A nanobody against Arabidopsis ORC2

The nanobody covered a beta strand and its flanking helices on Arabidopsis thaliana ORC2, subunit 2 of the origin of replication complex. All structures here, and all gains, losses and ties, were computed rather than measured.

Target sequence: MEDIENIEEDEYGFSRNYFLAKELGGASKRSAHKLSDIHIVDEQELRETASTIEMKHSKEISELMSDYKTMYSKWVFELRCGFGLLMYGFGSKKALVEDFASASLTDYSVVVINGYLPSVNLKQVLLALAELLSELLKCKRKSSGSLSKGQETFPSRSMDDILSFLHGPQSGDKDCFICVVVHNIDGPALRDPESQQTLARLSSCSHIRLVASIDHVNAPLLWDKKMVHKQFNWLWHHVPTFAPYNVEGVFFPLVLAQGSTAQTAKTAAIVLQSLTPNGQNVFKILAEYQLSHPDEDGMPTDDLYSASRERFFVSSQVTLNSHLTEFKDHELVKTKRNSDGQECLNIPLTSDAIRQLLLDLNQ

Starting nanobody: QVQLQESGGGLVQPGGSLRLSCAASGFTFSNYVMYWVRQAPEKGLEWVSTISTGGGSTYYKDSVKGRFTVSRDNAKNTLYLQMNSLKPEDAAQYYCARGEPGFYILTKAPRYMDVRGQGTQVTVSS

Predicted structure:
């Protein structure tokens, strides 16, 4: 990657472009430099190159971090009001979030969960939180001491029992909480529905506040409407850092750590290889059209149907629509309208990435 | 099969320096938060420092802040403690400990510490 300044200047879309690139090339507008401006390399070569790249623009990044520090008091206020904080943006957010906790949450107990690891023992997290809450509430209650000895949790209790204990105590003091920092709440240890339901239930406890980061573009798909509106209660904070994923990258795909577009093409190839041969061939028609017509906004849907039917890859519009739905669900293809009002299909990858993808598929 | 082997202790004068090492084996070292703890004669274990799984976050007991530096090399499965400006009250048997996988408590001594080695003695005398 020779130039990242255009990515830095896109306030709204930067983190979405990053998330979309990490997942399968995404549907973003590509306001940054196109992938055609870079040399395509294999995954191992990218890892080696990225590990040796020195940070550019260090002064501008340092000024950005200083600007985020001015927001710390607002973030504390938002936690006191009962919101969860969700941090997104290009680059590792680990150092920023830990600096926030160390500088501004010194009066609170803070539990840090490393979601980027392959496994996390959430029951042990809940047990630790129950012990911390018991200590916190002993201070606030000023109890006689003869009560509450039976409130301590035991290791043999179920997670439901521990969560019920965490929900039980109530206090009107908005400064009376334990902060849970979740690095990569979308990470491999936490991505399953049961873990997310546990975290949502934890977030709904009156004495618990979450600060979390995400890196996957599909992270919001982890949550249903109840989780978002009644339990997590997220405030979204765009905090691009441009920091390397030195810690997280050991456990995440290299695309997450380095933002490489060649890994996006390999990720797309893996998804495509899981599809039927006819689905792969429909995608190849679109890809070849886009390479042949670089000045167009994509291939008209009617033209794709005609070409696919002529080659016997689909028997009907319903079959084509099934393939297109699958492509869109994996963000391999996006739709938009050209200047004539026709619906067009576009692969949100550069020409070089598309060429690499076609080479991988013809194996 | 989990093993932690401490080394690098010795006798030093007040104000001196030592570098402790902890060699780990039998587990995936990079998945664990690591701790240094110490024990003076007839006292319990005292938490000294914490280092995150990748080494990017470090925490210290107030009495050693600015004098001690914890670090790790995940490629060599080794934990380090650089101790500078040593005081007589730092004299103790030093142990490394591994934490629970996947989480830690940022601003408090750890809830559980898995101490396995024999430790290494640090003696400070004039």
């Amino acid at each position: 990657m020779e130039d990242i300044e255009n990515i830095e200047e896109d306030e709204y879309g930067f983190s979405r472009n990053y998330f979309l690139a990490k997942e399968l090339g995404g549907a973003s507008k590509r306001s940054a430099h196109k992938l055609s401006d870079i040399h395509i390399v294999d995954e191992q070569e990218l890892r080696e190159t990225a590990s040796t790249i020195e940070m550019k623009h260090s002064k501008e990044i340092s000024e950005l971090m200083s600007d985020y520090k001015t927001m710390y008091s607002k973030w504390v206020f938002e936690l006191r009001c009962g919101f969860g904080l969700l941090m997104y943006g290009f680059g590792s957010k680990k150092a920023l979030v830990e600096d926030f906790a160390s500088a501004s949450l010194t009066d609170y107990s803070v539990v840090v969960i490393n979601g980027y690891l392959p496994s996390v023992n959430l029951k042990q997290v809940l047990l630790a939180l129950a012990e911390l809450l018991s200590e916190l509430l002993k201070c606030k209650r000023k109890s006689s001491g003869s009560l509450s000895k039976g409130q301590e949790t035991f290791p043999s209790r179920s997670m439901d029992d521990i969560l019920s204990f965490l929900h039980g105590p109530q206090s009107g003091d908005k400064d009376c909480f334990i902060c849970v920092v979740v690095h990569n709440i979308d990470g491999p240890a936490l991505r399953d529905p049961e873990s997310q339901q546990t975290l949502a239930r934890l977030s709904s406890c009156s004495h618990i506040r979450l600060v979390a980061s995400i890196d996957h573009v599909n992270a919001p798909l982890l949550w249903d409407k109840k989780m978002v509106h009644k339990q997590f209660n997220w405030l979204w904070h765009h905090v691009p850092t441009f920091a390397p994923y030195n810690v997280e990258g050991v456990f995440f795909p290299l695309v997450l750590a380095q933002g490489s577009t060649a890994q996006t093409a390999k990720t797309a190839a893996i998804v495509l290889q899981s599809l039927t041969p006819n689905g792969q061939n429909v995608f190849k028609i679109l890809a070849e059209y886009q390479l042949s017509h670089p000045d167009e906004d994509g291939m008209p849907t009617d033209d794709l149907y005609s070409a696919s039917r002529e080659r016997f890859f689909v028997s009907s519009q319903v079959t084509l629509n099934s393939h297109l739905t699958e492509f869109k669900d994996h963000e391999l293809v996006k739709t938009k309208r050209n200047s004539d009002g026709q619906e067009c299909l576009n692969i949100p990858l550069t020409s070089d990435a598309i060429r690499q993808l076609l080479l991988d598929l013809n194996q | 099969q989990v093993q932690l082997q401490e080394s690098g202790g010795g006798l030093v004068q007040p104000g001196g320096s030592l570098r402790l090492s902890c060699a780990a084996s039998g587990f995936t070292f990079s998945n664990y938060v690591m701790y240094w703890v110490r024990q003076a004669p007839e006292k319990g274990l005292e938490w000294v420092s914490t280092i995150s799984t990748g080494g990017g976050s470090t925490y210290y007991k107030d009495s050693v802040k600015g004098r001690f530096t914890v670090s790790r090399d995940n490629a060599k499965n080794t934990l380090y403690l650089q101790m500078n400006s040593l005081k007589p009250e730092d004299a103790a048997q030093y142990y490394c400990a591994r934490g629970e996988p996947g989480f830690y408590i940022l601003t408090k001594a750890p809830r559980y510490m898995d101490v396995r080695g024999q430790g290494t003695q640090v003696t400070v005398s004039s």

Numbering runs sequentially along each chain. At the start, CDR3 residues Gly102, Tyr104 and Leu106 paired backbones with target Asn114, Val112 and Val110, while binder Phe103 rested on target Ile113, Gln124, Val125 and Ala128. Each mutant of the nanobody was built from, and compared with, the best design so far, the incumbent.

The first mutant changed asparagine 31 to tyrosine, valine 33 to alanine and arginine 111 to serine. In CDR1, Asn31 had grazed target Leu117 and Phe251, and Val33 had no lasting contact. In CDR3, Arg111 had lain on target Ala128 and formed a salt bridge with Glu131. Predicted affinity stood above that of the start, making this the incumbent. Tyr31 settled on target Phe251 and Ile270, Ser111 hydrogen-bonded to target Glu131, and Ala33 stayed clear. Covering that hydrophobic patch may have helped, though no edit was isolated.

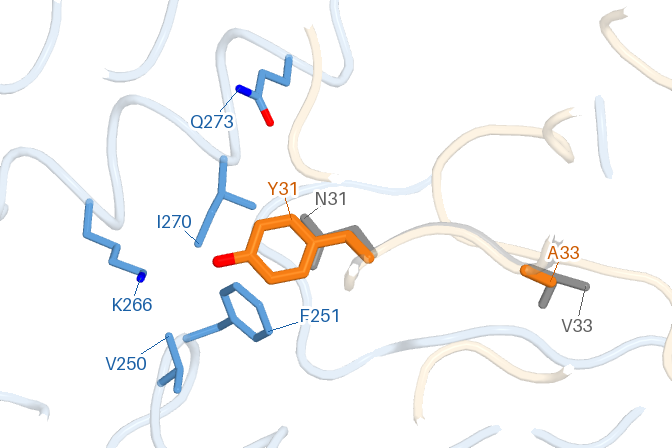
Asparagine 31 to tyrosine and valine 33 to alanine near target Phe251 and Ile270, with old side chains gray and overlaid on the new pose, new ones orange and target residues blue. Only one of the repeated predictions is pictured each time, with dashes for its possible hydrogen bonds; the text goes by what most predictions agree on, which may be fewer bonds.

The next changed threonine 50 to isoleucine and serine 57 to threonine in CDR2, and lysine 61 to alanine in the framework. Only Ser57 had reached the target, brushing Glu98. The edits probably impaired modelled binding and were dropped. Thr57 only skimmed target Glu98 and Ser102. Binder Tyr59 left target Ser102 and binder Ser111 lost its hydrogen bond, which may explain the decline.

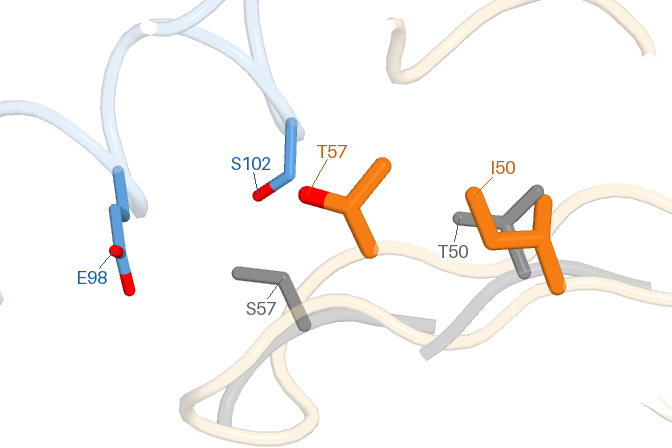
Serine 57 to threonine and threonine 50 to isoleucine, with target Glu98 and Ser102.

Lysine 61 to alanine, at a position without contacts, was then paired with serine 111 to arginine, replacing a partner of target Glu131. The binder was predicted to hold on slightly more loosely, so the incumbent stayed. Arg111 regained its salt bridge and reached target Gln124, Leu127 and Ala128. However, binder Phe103 left target Ala128 and binder Tyr104 lost a hydrogen bond to target Glu98, suggesting that the long side chain disturbed the loop.

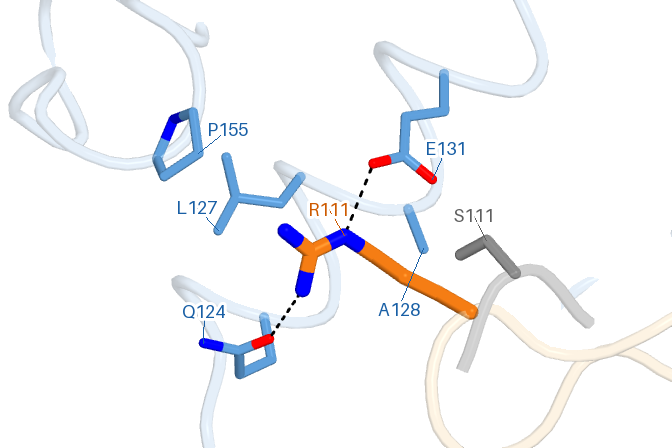
Serine 111 to arginine, with target Gln124, Leu127, Ala128 and Glu131.

Another mutant combined serine 57 to threonine, leucine 106 to phenylalanine and tyrosine 112 to tryptophan. Ser57 had brushed target Glu98, Leu106 had covered target Val110 and Val112, and Tyr112 in CDR3 had no stable partner. The modelled interface was plausibly as stable as before, and the edits were not kept. Thr57 hydrogen-bonded to target Glu98, Phe106 added target Ala101 and Ser102, and Trp112 found nothing. A lost hydrogen bond from binder Thr107 to target Val110 perhaps offset the gains.

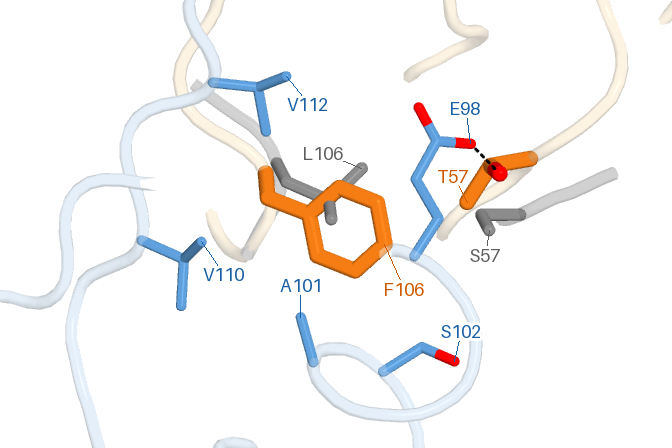
Leucine 106 to phenylalanine and serine 57 to threonine, with target Glu98, Ala101, Ser102, Val110 and Val112.

Glycine 56 to arginine came alone, at a CDR2 position without steady contact. Computed affinity stood above the incumbent's, and the edit was adopted. Arg56 leaned on target Ala95 and binder Lys108 gained contact with target Leu132, although other contacts lapsed, including the bond from binder Tyr104 to target Glu98. As Arg56 formed no salt bridge, added packing seemed the likelier benefit.

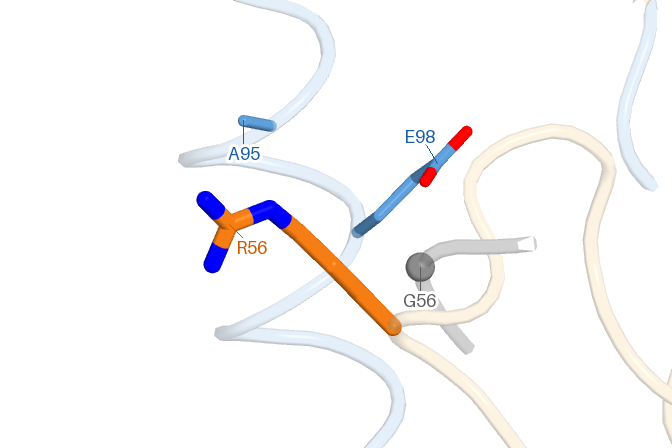
Glycine 56 to arginine, with target Ala95 and Glu98.

Tyrosine 31 to leucine, arginine 56 to glycine and serine 57 to valine followed. On the target, the tyrosine had covered Val247 and Phe251, the arginine had met Ala95, and the serine had bonded to the backbone of Glu98. The set probably weakened predicted binding and was discarded. Leu31 lay on target Phe251 and Ile270, Val57 lay on target Glu98 and Ser102, and Gly56 had no partner. Giving up the arginine's packing and the serine's bond may have cost more than these contacts returned.

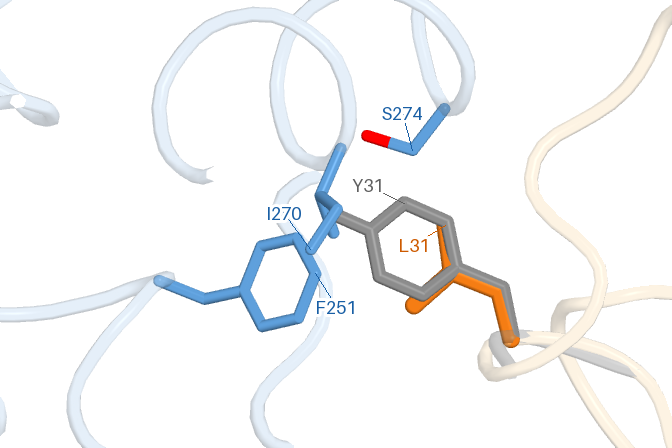
Tyrosine 31 to leucine, overlaid on the new pose, with target Phe251 and Ile270.

A broader mutant changed serine 52 to histidine, glycine 54 to arginine, phenylalanine 103 to methionine, tyrosine 104 to aspartate and serine 111 to lysine. In CDR2, Ser52 had grazed target Glu98 and Gly54 had been free. Phe103 and Tyr104 had gripped the target strand, and Ser111 had bonded to target Glu131. The binder was expected to hold on far more loosely, and the incumbent remained. No reliable pose emerged from which to read contacts. Losing both aromatic rings was a plausible cause, but any of the edits could have contributed.

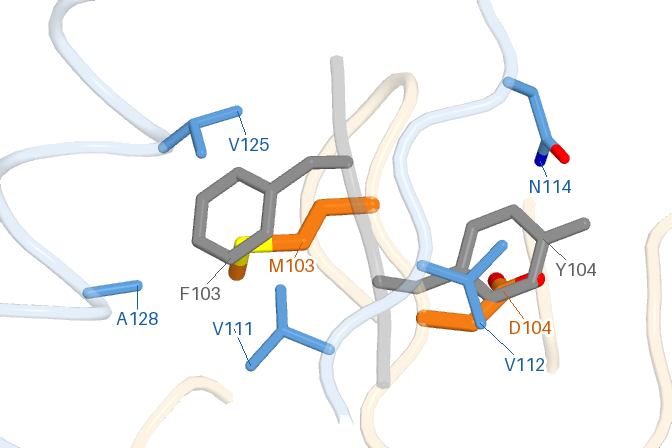
Phenylalanine 103 to methionine and tyrosine 104 to aspartate, overlaid on the new pose, with target Val112, Val125 and Ala128.

Arginine 56 to glycine was next joined by serine 57 to threonine and glycine 99 to valine. The first two positions had engaged target Ala95 and Glu98, while Gly99 in CDR3 had no partner. The predicted interface was plausibly less stable, and the mutant was set aside. Thr57 packed against and bonded to target Glu98, but Gly56 and Val99 made no lasting contact. Removing the previously helpful arginine was one likely cost.

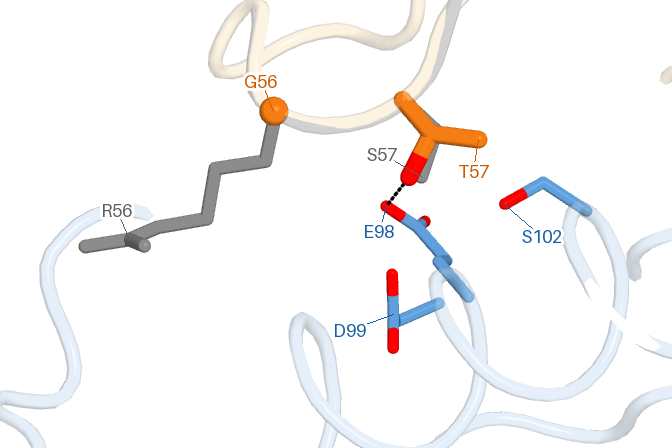
Serine 57 to threonine and arginine 56 to glycine, overlaid on the new pose, with target Glu98, Asp99 and Ser102.

Tyrosine 31 to leucine, arginine 56 to glycine and serine 57 to valine then returned, replacing the same contacts as before, alongside serine 30 to aspartate and tyrosine 112 to tryptophan at unengaged positions. Predicted affinity stood slightly above the incumbent's, and all five were carried forward. Leu31 and Val57 packed as they had earlier. Asp30 in CDR1 formed a salt bridge with target Lys266, and Trp112 spread over target Gln124, Leu127 and Ala128, hydrogen-bonding to the glutamine. These two additions apparently outweighed the unfavorable trio, though their shares could not be separated.

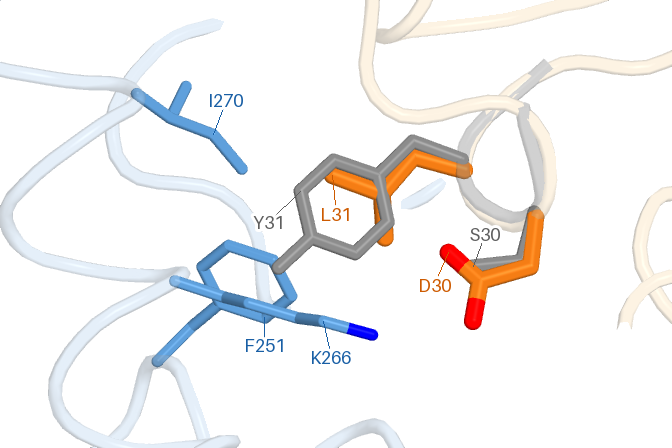
Tyrosine 31 to leucine and serine 30 to aspartate, overlaid on the new pose, with target Phe251, Lys266 and Ile270.

The following mutant changed aspartate 30 to serine, valine 57 to isoleucine and lysine 108 to arginine. Asp30 had paired with target Lys266, Val57 had covered target Glu98 and Ser102, and Lys108 had lain on target Leu132 while pairing with Glu135. The modelled binder held on slightly more loosely and was not retained. Ile57 added no partners, while Arg108 bridged both target Glu131 and Glu135. That gain may not have repaid the salt bridge lost at position 30.

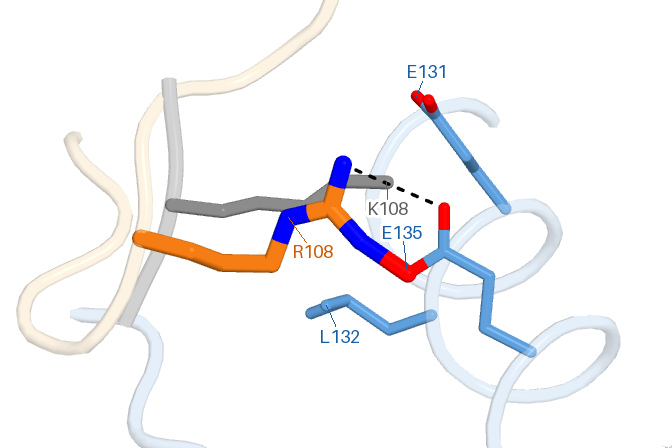
Lysine 108 to arginine, with target Glu131, Leu132 and Glu135.

Aspartate 30 to serine recurred with threonine 53 to aspartate, glycine 54 to serine and leucine 106 to methionine. Asp30 had paired with target Lys266, Thr53 in CDR2 had skimmed target Lys94, Gly54 had been free, and Leu106 had covered target Val110 and Val112. Together the edits probably improved computed binding, giving a new incumbent. Neither serine made steady contact. Asp53 formed a salt bridge with target Lys94, despite the like charge of nearby Glu98, and Met106 reached target Ala101 and Ser102 while keeping its backbone pairing. The charge pair or the longer, flexible side chain could have been responsible.

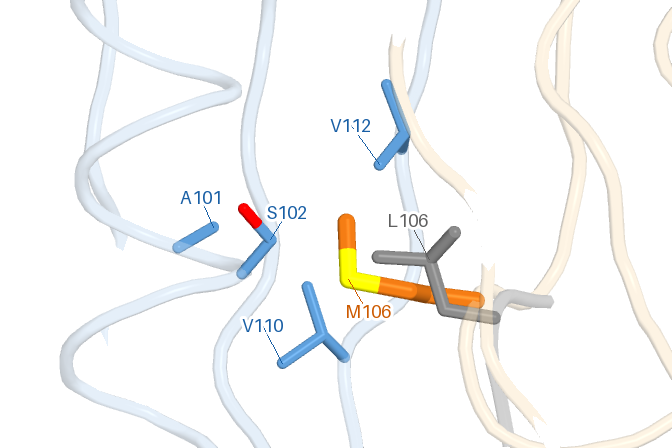
Leucine 106 to methionine, with target Ala101, Ser102, Val110 and Val112.

Valine 57 to arginine replaced a side chain resting on target Glu98. The modelled interface was plausibly far less stable, so valine stayed. Arg57 formed a salt bridge with target Asp99 and bonded to the backbone of target Ala95, but binder Tyr59 lost its bond to target Thr106 and binder Ile105 left target Val111. Accommodating arginine may have shifted the binder, although the contacts hardly explained so large a loss.

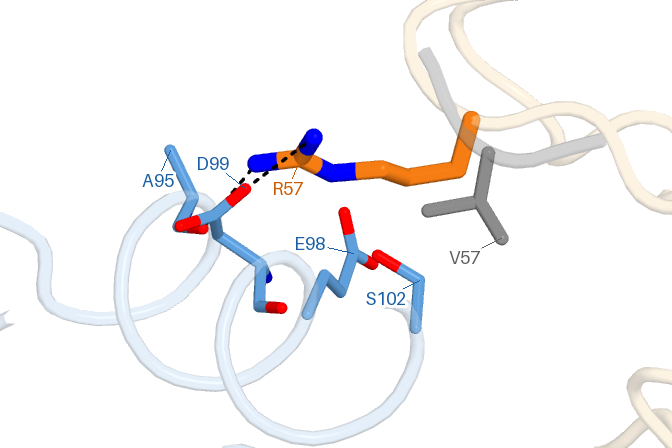
Valine 57 to arginine, with target Ala95, Glu98 and Asp99.

Serine 54 to glycine and lysine 61 to alanine altered two residues without stable target partners. Expected affinity stood below the incumbent's, and neither edit was kept. The new residues also lacked contacts, so the effect was presumably indirect: binder Thr28 and Tyr59 lost hydrogen bonds to target Gln273 and Thr106.

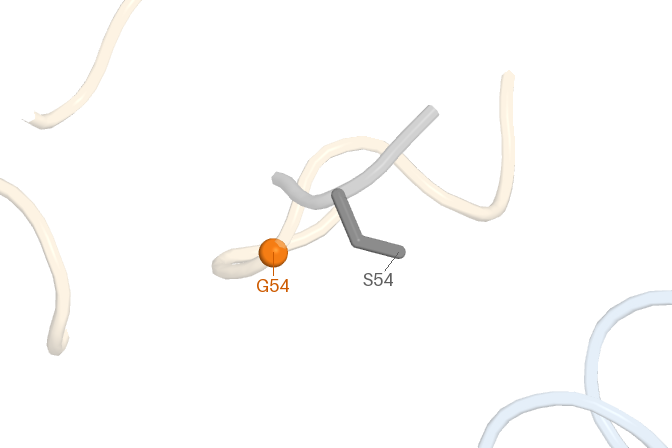
Serine 54 to glycine, with no target residue near enough to draw.

Aspartate 53 to glutamate was then combined with lysine 61 to alanine. Asp53 had paired with target Lys94 close to Glu98, while Lys61 remained unengaged. The pair probably improved predicted binding slightly and was adopted. Glu53 traded the salt bridge for a hydrogen bond to target Asn114, and Ala61 had no partner. Relief of repulsion from target Glu98 was a reasonable, though unisolated, explanation.

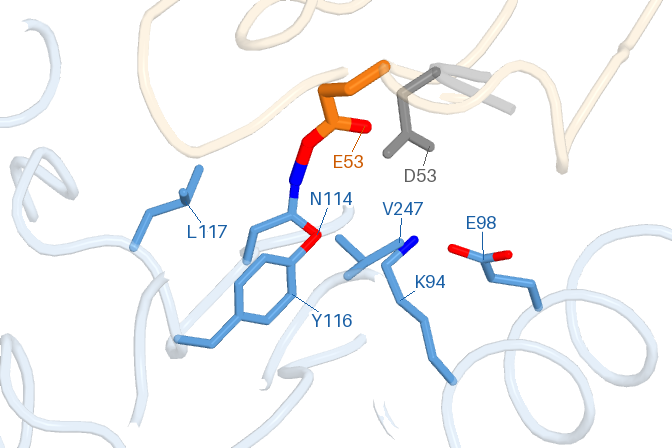
Aspartate 53 to glutamate, with target Lys94, Glu98 and Asn114.

Another mutant changed serine 54 to glycine, alanine 61 to lysine and methionine 106 to leucine. Ser54 had grazed target Val247, Ala61 had been free, and Met106 had covered target Ala101, Val110 and Val112. The binder was predicted to hold on about as tightly, and the incumbent stayed. Gly54 and Lys61 lacked partners, while Leu106 kept only target Val110, backbone bond included. That pairing may have mattered more than side-chain reach.

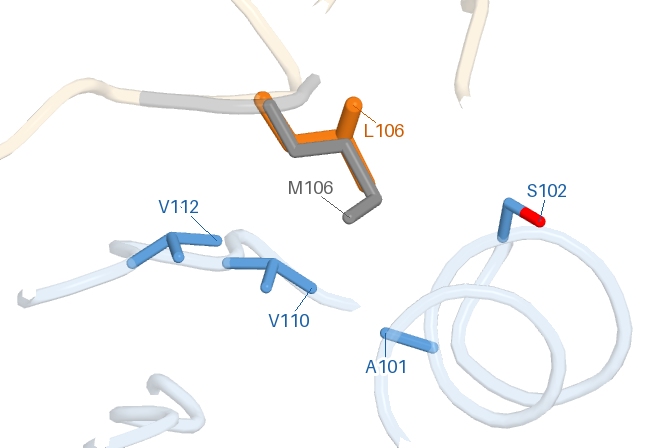
Methionine 106 to leucine, with target Ala101, Val110 and Val112.

Tyrosine 104 to phenylalanine removed the hydroxyl from a residue that had packed against, and paired backbones with, target Val112. The computed interface was plausibly far less stable, and tyrosine was retained. Phe104 kept both interactions, so its own contacts did not explain the drop. Binder Tyr59, Ile105 and Thr107 lost packing on target Ser102, Val111 and Ser109, hinting that the hydroxyl helped seat the loop.

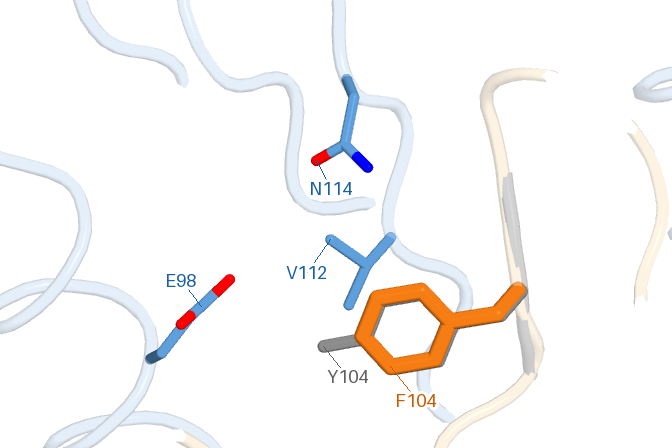
Tyrosine 104 to phenylalanine, with target Glu98, Val112 and Asn114.

The best design was the mutant that introduced Glu53 and Ala61, with predicted binding far better than the start's. It also carried Leu31, Ala33, Ser54, Val57, Met106, Ser111 and Trp112.

Final nanobody: QVQLQESGGGLVQPGGSLRLSCAASGFTFSLYAMYWVRQAPEKGLEWVSTISESGGVTYYADSVKGRFTVSRDNAKNTLYLQMNSLKPEDAAQYYCARGEPGFYIMTKAPSWMDVRGQGTQVTVSS

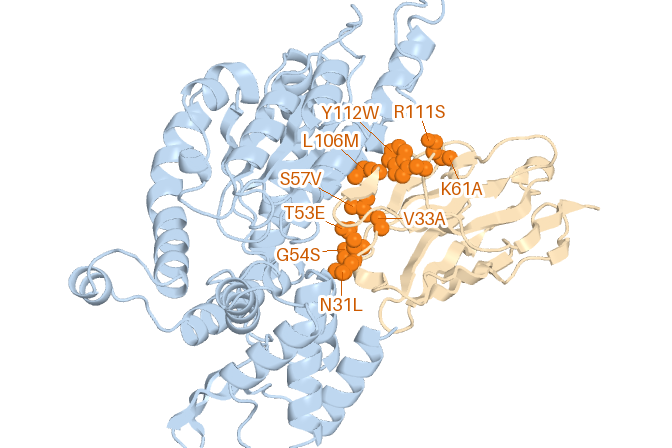
The final complex, with the target pale blue, the binder pale orange and side chains that differ from the start as orange spheres.

The predictions favored a CDR3 whose positions 102, 104 and 106 paired with the target strand. Around that core they favored phenylalanine at 103, never varied alone, tyrosine specifically at 104, and a hydrophobic side chain at 106, where leucine, methionine and phenylalanine all appeared tolerable. Binder Ile105, Lys108, a small polar Ser111 and a broad Trp112 suited the target helix bearing Ala128, Glu131, Leu132 and Glu135.

Elsewhere, the favored binder had a hydrophobic residue at 31 for target Phe251 and Ile270, glutamate at 53 for target Asn114, and a compact residue at 57 beside target Glu98. The predictions argued most strongly against arginine at 57, removing the hydroxyl at 104, and the set of edits that replaced the aromatic rings at 103 and 104 together.